Student: A lone tryptophan sits on a helix of this target, a helix-turn-helix protein from Pontibacter. How does a nanobody fare against it?

The target is: MIFVIVSSCSVVKQREELLKALGIKIKEARIAKGLSHVQLASEADIAVSQVWRIETGKVNVTVVTLYAIADALDVSIYELLDSSRRGI

The starting nanobody is: QVQLQESGGGLVQAGGSLRLSCAASRSLSSRFYLNWYRQPPGMQRELVATIDGRDDPDYADSVKGRFTISRDRARNTVYLQMNSLKPEDTGVYYCNAERVSGGGSAAADYWGQGTQVTVSS

This is the structural model for those sequences.
């Protein structure tokens, strides 16, 4: 019997997964609130292209920026960071 | 100081293609993100494509698979290849170069004058 052990313990892979999961949550909340990328960027005082990079997980967002986004979306940061990251 | 000039806009039938160009007056460091925005008639300007200093592109869902952003570093030019065009792609297309601070605010921000794209049915 041959089985393959797939490790998910890589710190780099975990960081990428966290940023992508966060980005998905932000995008879902923005769409639910009916905001465009431009409107969210304006409300959070960040560049429009950064909203996109955050939503696609290509940027490690700062805590201050995350709070600004949460305020603009009228959600808690815990809702954006969902249960999959809370268990870490 | 950077000047950006768009070209390649025009009138095209639905299903057709256009290639937009944006020439920069000087080379930009890898700290700049290069963007294409569009403003449809009577609507807000929206981001359609972005490319970072490592040539990693990203796209609006509405254009993904149809539009391709690229650049020629030797010519200081960024391109937007637009295929399978639809009437809703109609608008003024703007080239934008930005450098973003660590907090996400734009630290330097340059815009072209725009080029009109009209897609007829």
């Amino acid at each position: 019997m041959i089985f393959v052990i797939v490790s998910s313990c890589s710190v780099v892979k975990q960081r990428e997964e966290l940023l992508k999961a966060l980005g998905i949550k932000i995008k879902e909340a923005r769409i639910a609130k009916g905001l465009s990328h431009v409107q969210l960027a304006s409300e959070a005082d960040i560049a429009v292209s950064q909203v996109w990079r955050i939503e696609t997980g290509k940027v490690n967002v700062t805590v201050v920026t995350l709070y600004a986004i949460a305020d603009a979306l009228d959600v808690s940061i815990y809702e954006l960071l969902d249960s999959s990251r809370r268990g870490i | 100081q950077v000047q950006l000039q768009e070209s390649g806009g025009g009138l095209v039938q639905a299903g057709g293609s256009l290639r937009l160009s944006c020439a920069a007056s000087r080379s930009l460091s890898s700290r700049f993100y290069l963007n294409w925005y569009r403003q449809p008639p009577g609507m807000q300007r929206e981001l359609v494509a972005t490319i970072d200093g490592r040539d990693d592109p990203d796209y609006a869902d509405s254009v993904k698979g149809r539009f391709t952003i690229s650049r020629d570093r030797a010519r200081n030019t960024v391109y937007l290849q637009m295929n399978s065009l639809k009437p809703e792609d109609t608008g003024v297309y703007y080239c934008n170069a930005e450098r973003v601070s660590g907090g996400g605010s734009a630290a330097a921000d340059y815009w072209g004058q725009g080029t009109q794209v009209t897609v007829s049915s």

Tutor: Computation supplies every structure here and every verdict on binding; nothing is measured. Numbering runs sequentially along each chain, without an antibody scheme. The start has no reliably predicted placement on the target.

Student: So the binder's D56 in CDR2 and G104 in CDR3 have no known partners. What about D56G with G104S?

Tutor: Predicted binding is weaker. The placement stays uncertain, so contacts offer no explanation.

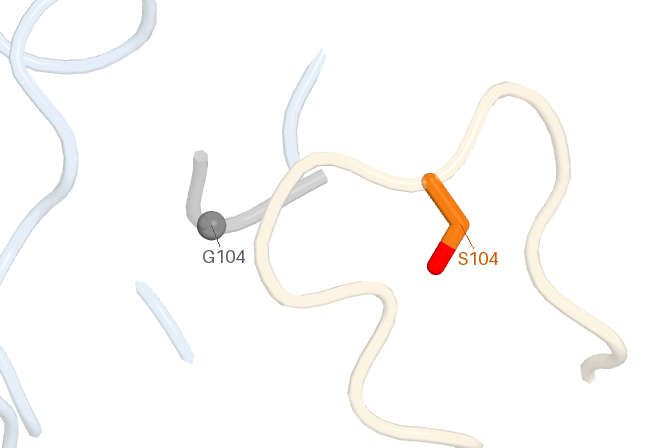
G104S, with the old binder overlaid on the new pose, has the old side chain gray and the new orange, with no target residue (otherwise blue) near enough to draw. In every panel, a dashed line is a polar contact in that particular model; some don't hold up in repeat predictions, and the text doesn't count them.

Student: D58 in CDR2 has no defined partner either. And D58N with G104L?

Tutor: That variant is inferior by the score and still unsettled. Neither mutation can be blamed separately.

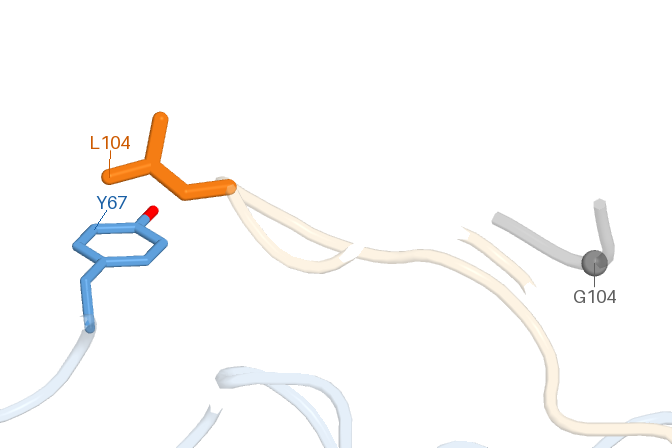
G104L near target Y67, with the old binder overlaid on the new pose.

Student: What if that aspartate alone changes, as D58I?

Tutor: Predicted binding is stronger, and this becomes the running best. A definite pose appears, with I58 against the target's W52, R53 and K58. The tryptophan ring and the carbon stems of arginine and lysine probably suit a hydrophobic neighbor.

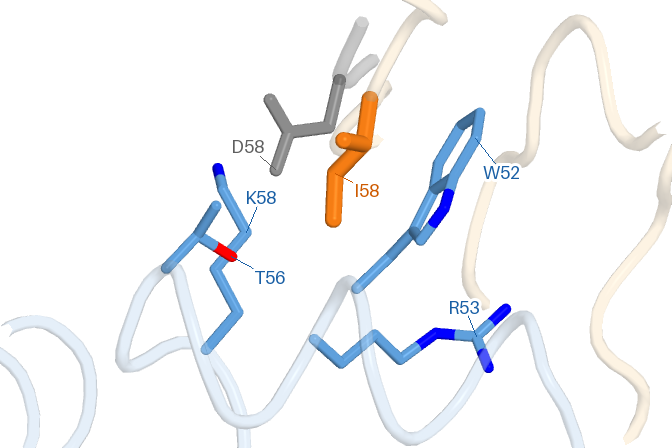
D58I beside target W52, R53, T56 and K58.

Student: Next door, the binder's P57 makes no lasting contact. What does P57W do?

Tutor: Predicted binding is essentially unchanged. The tryptophan finds no consistent partner either, so proline stays.

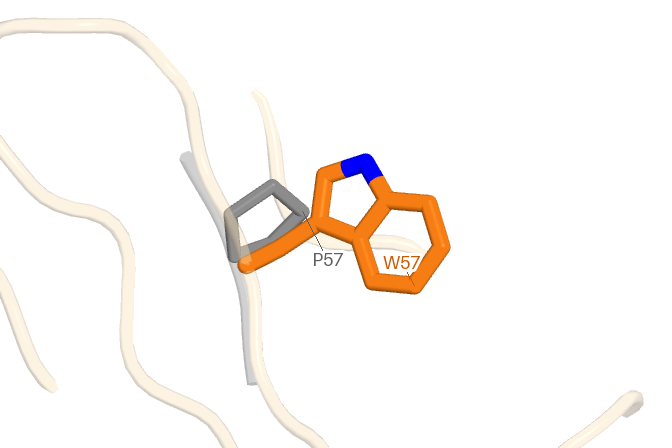
P57W, with no target residue near enough to draw.

Student: E98 in CDR3 hydrogen-bonds to target S49 and forms a salt bridge with target R53. What about E98S?

Tutor: It is a far poorer predicted binder, with no dependable pose. Serine is short and neutral, so it presumably cannot replace those links.

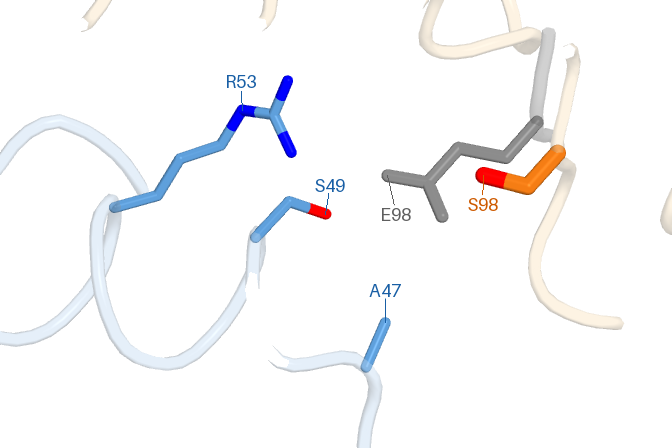
E98S with target A47, S49 and R53.

Student: And E98D, which keeps the charge at that same spot?

Tutor: Predicted binding is weaker, and the pose is again uncertain. Aspartate is one carbon shorter, which suggests that reach matters as well as charge.

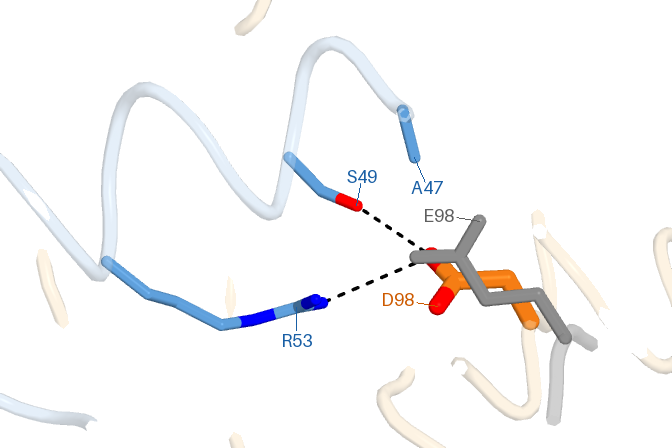
E98D with target A47, S49 and R53.

Student: Y33 in CDR1 rests against target R53. How does Y33F do?

Tutor: It is inferior by the score and loses its clear placement. Only the hydroxyl is removed, so a polar group may help here, though the tyrosine shows no hydrogen bond to the target.

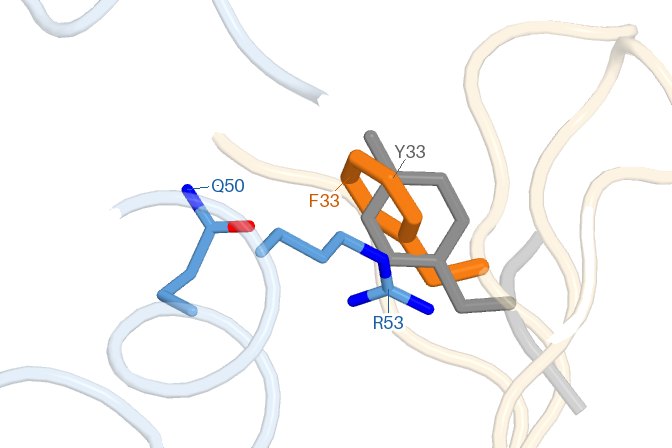
Y33F near target Q50 and R53.

Student: Suppose Y33F comes with I58D, replacing the isoleucine that meets target W52, R53 and K58?

Tutor: Again predicted binding is weaker, with no settled pose. That fits, since each substitution is also unfavorable alone. The running best still carries only D58I.

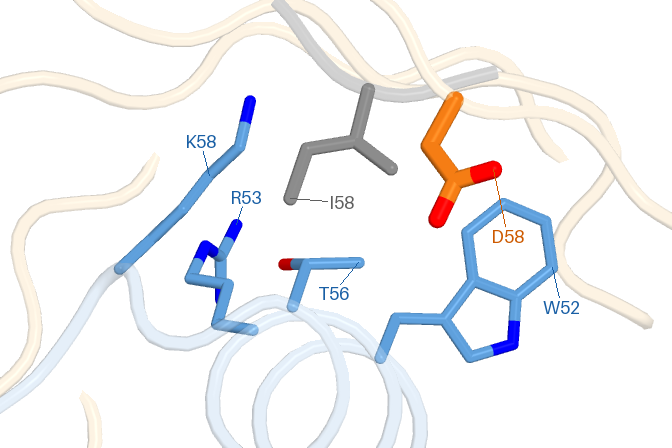
I58D beside target W52, R53, T56 and K58.

Student: The binder's G104 now forms a backbone-to-backbone hydrogen bond with target A47. What about G104S alone?

Tutor: This is a better predicted binder and the new running best. The contacts don't explain it: S104 has no persistent partner, and the binder's G103 loses its backbone hydrogen bond to target T65.

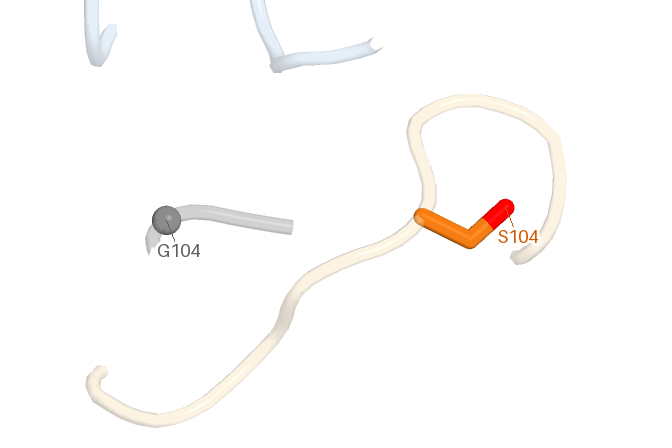
G104S, with the old binder overlaid on the new pose and no target residue near enough to draw.

Student: What if I58G removes the side chain lying against target W52, R53 and K58?

Tutor: Predicted binding is weaker. Glycine only grazes W52, and the pose shifts. The binder's D52 gains a salt bridge to target R53, but its L47 leaves target S49 and its D56 leaves target K58. The lost hydrophobic bulk probably helps hold the pose.

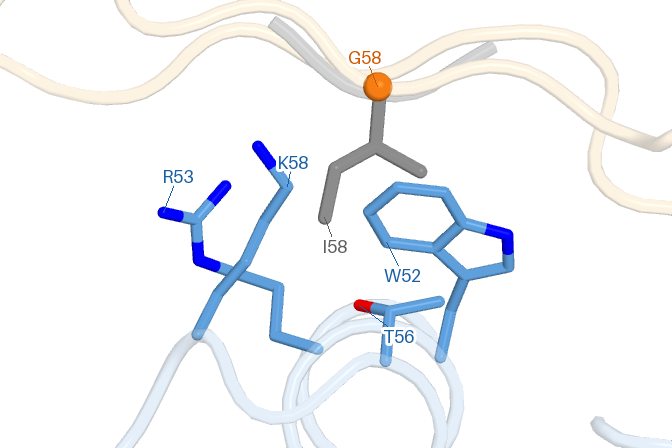
I58G beside target W52, R53, T56 and K58.

Student: Back to the binder's Y33, against target R53. How about Y33D?

Tutor: It is far inferior by the score. D33 hydrogen-bonds to target S49 and forms a salt bridge with R53, but the binder's E98 loses its own bridge to that arginine, and its T50 loses a hydrogen bond there. The new pairing may simply displace more useful ones.

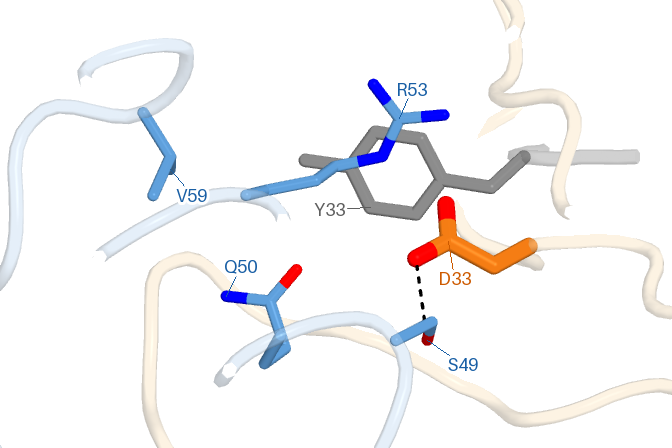
Y33D with target S49, Q50, R53 and V59.

Student: G102 in CDR3 has no regular contact. And G102S?

Tutor: That gives a poorer predicted binder. Serine finds no partner, although the binder's V100 now meets target Q50. The contacts leave the decline unexplained.

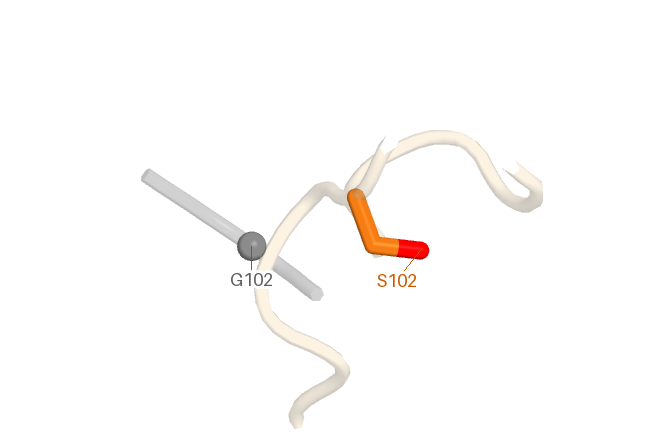
G102S, with the old binder overlaid on the new pose and no target residue near enough to draw.

Student: What about Y33D and G102S together with S105V, where the CDR3 serine just brushes target D45?

Tutor: Predicted binding is weaker. D33 hydrogen-bonds to target S49, V105 still only brushes D45, and S102 stays free. The binder's L47 loses target V48 and S49, which may contribute.

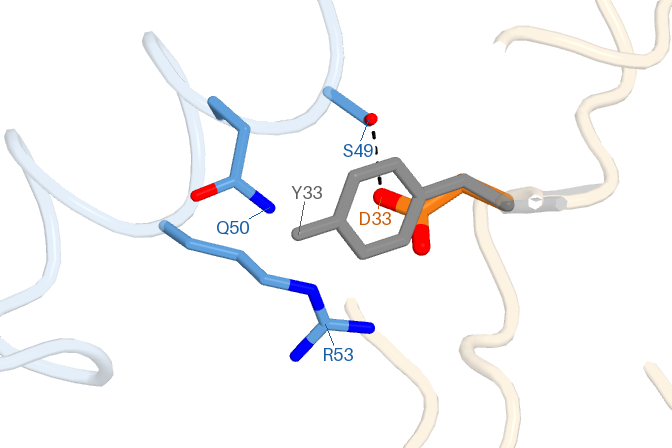
Y33D near target S49, Q50 and R53, with the old binder overlaid on the new pose.

Student: Then S105V with A107L, whose CDR3 alanine has no stable contact?

Tutor: The pair is inferior by the score. V105 skims target D45, I46 and A47, and L107 engages nothing. The binder's G103 regains its bond to target T65, but its L47 contacts with V48 and S49 and its E98 salt bridge disappear, perhaps costing more.

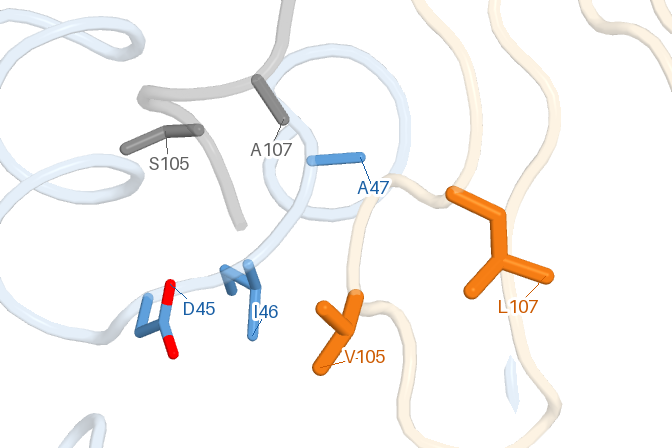
S105V and A107L with target D45, I46 and A47, the old binder overlaid on the new pose.

Student: The binder's D109, like A107, has no steady partner, while its Y33 still leans on target R53. What about Y33D, A107L and D109S?

Tutor: Predicted binding is stronger, and all three join the running best. D33 hydrogen-bonds to both S49 and Q50 of the target. The binder's D52 forms a salt bridge with R53, while its E98 lets go of S49 and R53. L107 and S109 make no lasting contact. Since Y33D alone fares badly, the reorganized network seems to depend on the combination, and no single mutation earns the credit.

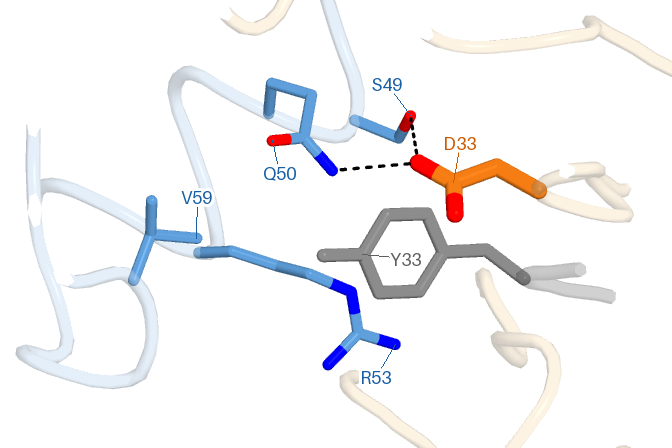
Y33D with target S49, Q50, R53 and V59.

Student: Now D33 holds target S49 and Q50, and I58 meets target W52, R53 and K58. The binder's S104 here touches target I46 and hydrogen-bonds to Q50 and the A47 backbone. What about D33N, I58F and S104G?

Tutor: Predicted binding is much weaker, and no trustworthy pose remains. A charge, a hydroxyl and an aliphatic shape change at three contact points at once, so any could be responsible.

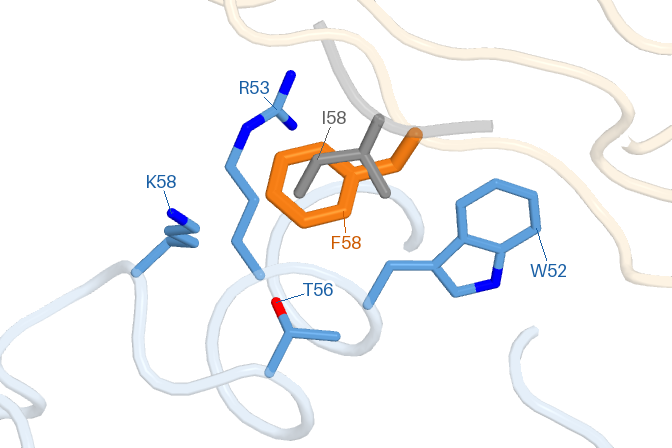
I58F beside target W52, R53, T56 and K58.

Student: And I58L at that same patch, with G102S, where the glycine now grazes target T62?

Tutor: It is superior by the score and becomes the running best. L58 lies against target W52 and R53, no longer K58, while S102 still grazes T62. Leucine may fit better, but the contacts don't show why, and the two mutations aren't separated in this background.

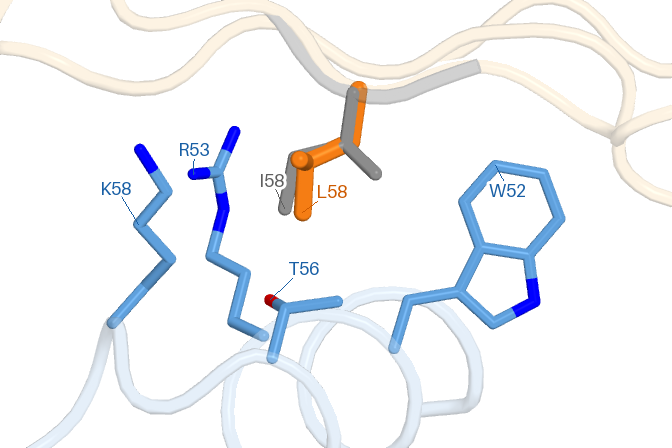
I58L beside target W52, R53, T56 and K58.

Student: Which design comes out best overall?

Tutor: That one, carrying Y33D, D58L, G102S, G104S, A107L and D109S. It is a far better predicted binder than the start, with a confidently modelled interface.

Its sequence is: QVQLQESGGGLVQAGGSLRLSCAASRSLSSRFDLNWYRQPPGMQRELVATIDGRDDPLYADSVKGRFTISRDRARNTVYLQMNSLKPEDTGVYYCNAERVSSGSSALASYWGQGTQVTVSS

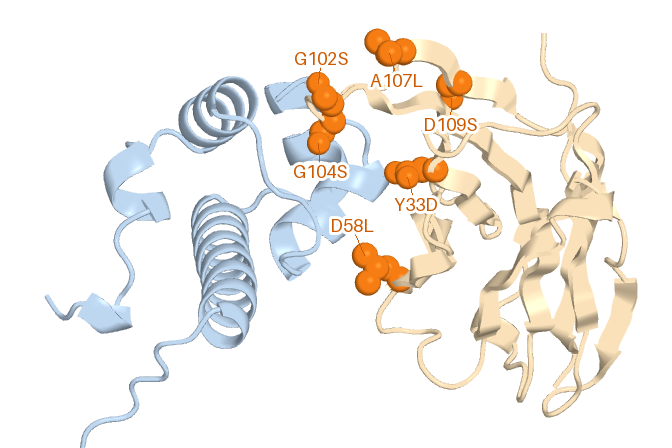
The whole final complex, with the target pale blue, the binder pale orange and side chains that differ from the start as orange spheres.

Student: So what does this target want from a binder?

Tutor: The predictions favor covering target W52 with an aliphatic side chain at binder position 58, leucine or isoleucine, alongside the binder's L47, T50 and A60. They favor acids around the target's positive residues: binder D52 and D56 pair with R53, and D56 also with K58.

Target S49 and Q50 take hydrogen bonds from binder D33, a residue favored only in combination. In CDR3, small residues suit the target's surface: S104 bonds to target Q50 and the A47 backbone, S105 to the D45 backbone, and G103 to T65, while V100 rests against Q50.

The predictions argue against glycine or aspartate at binder position 58, phenylalanine at 33, and shortening E98 while it bridges to target R53. Above all, they favor judging the groups around that arginine together, because a new salt bridge can come at the cost of an existing one.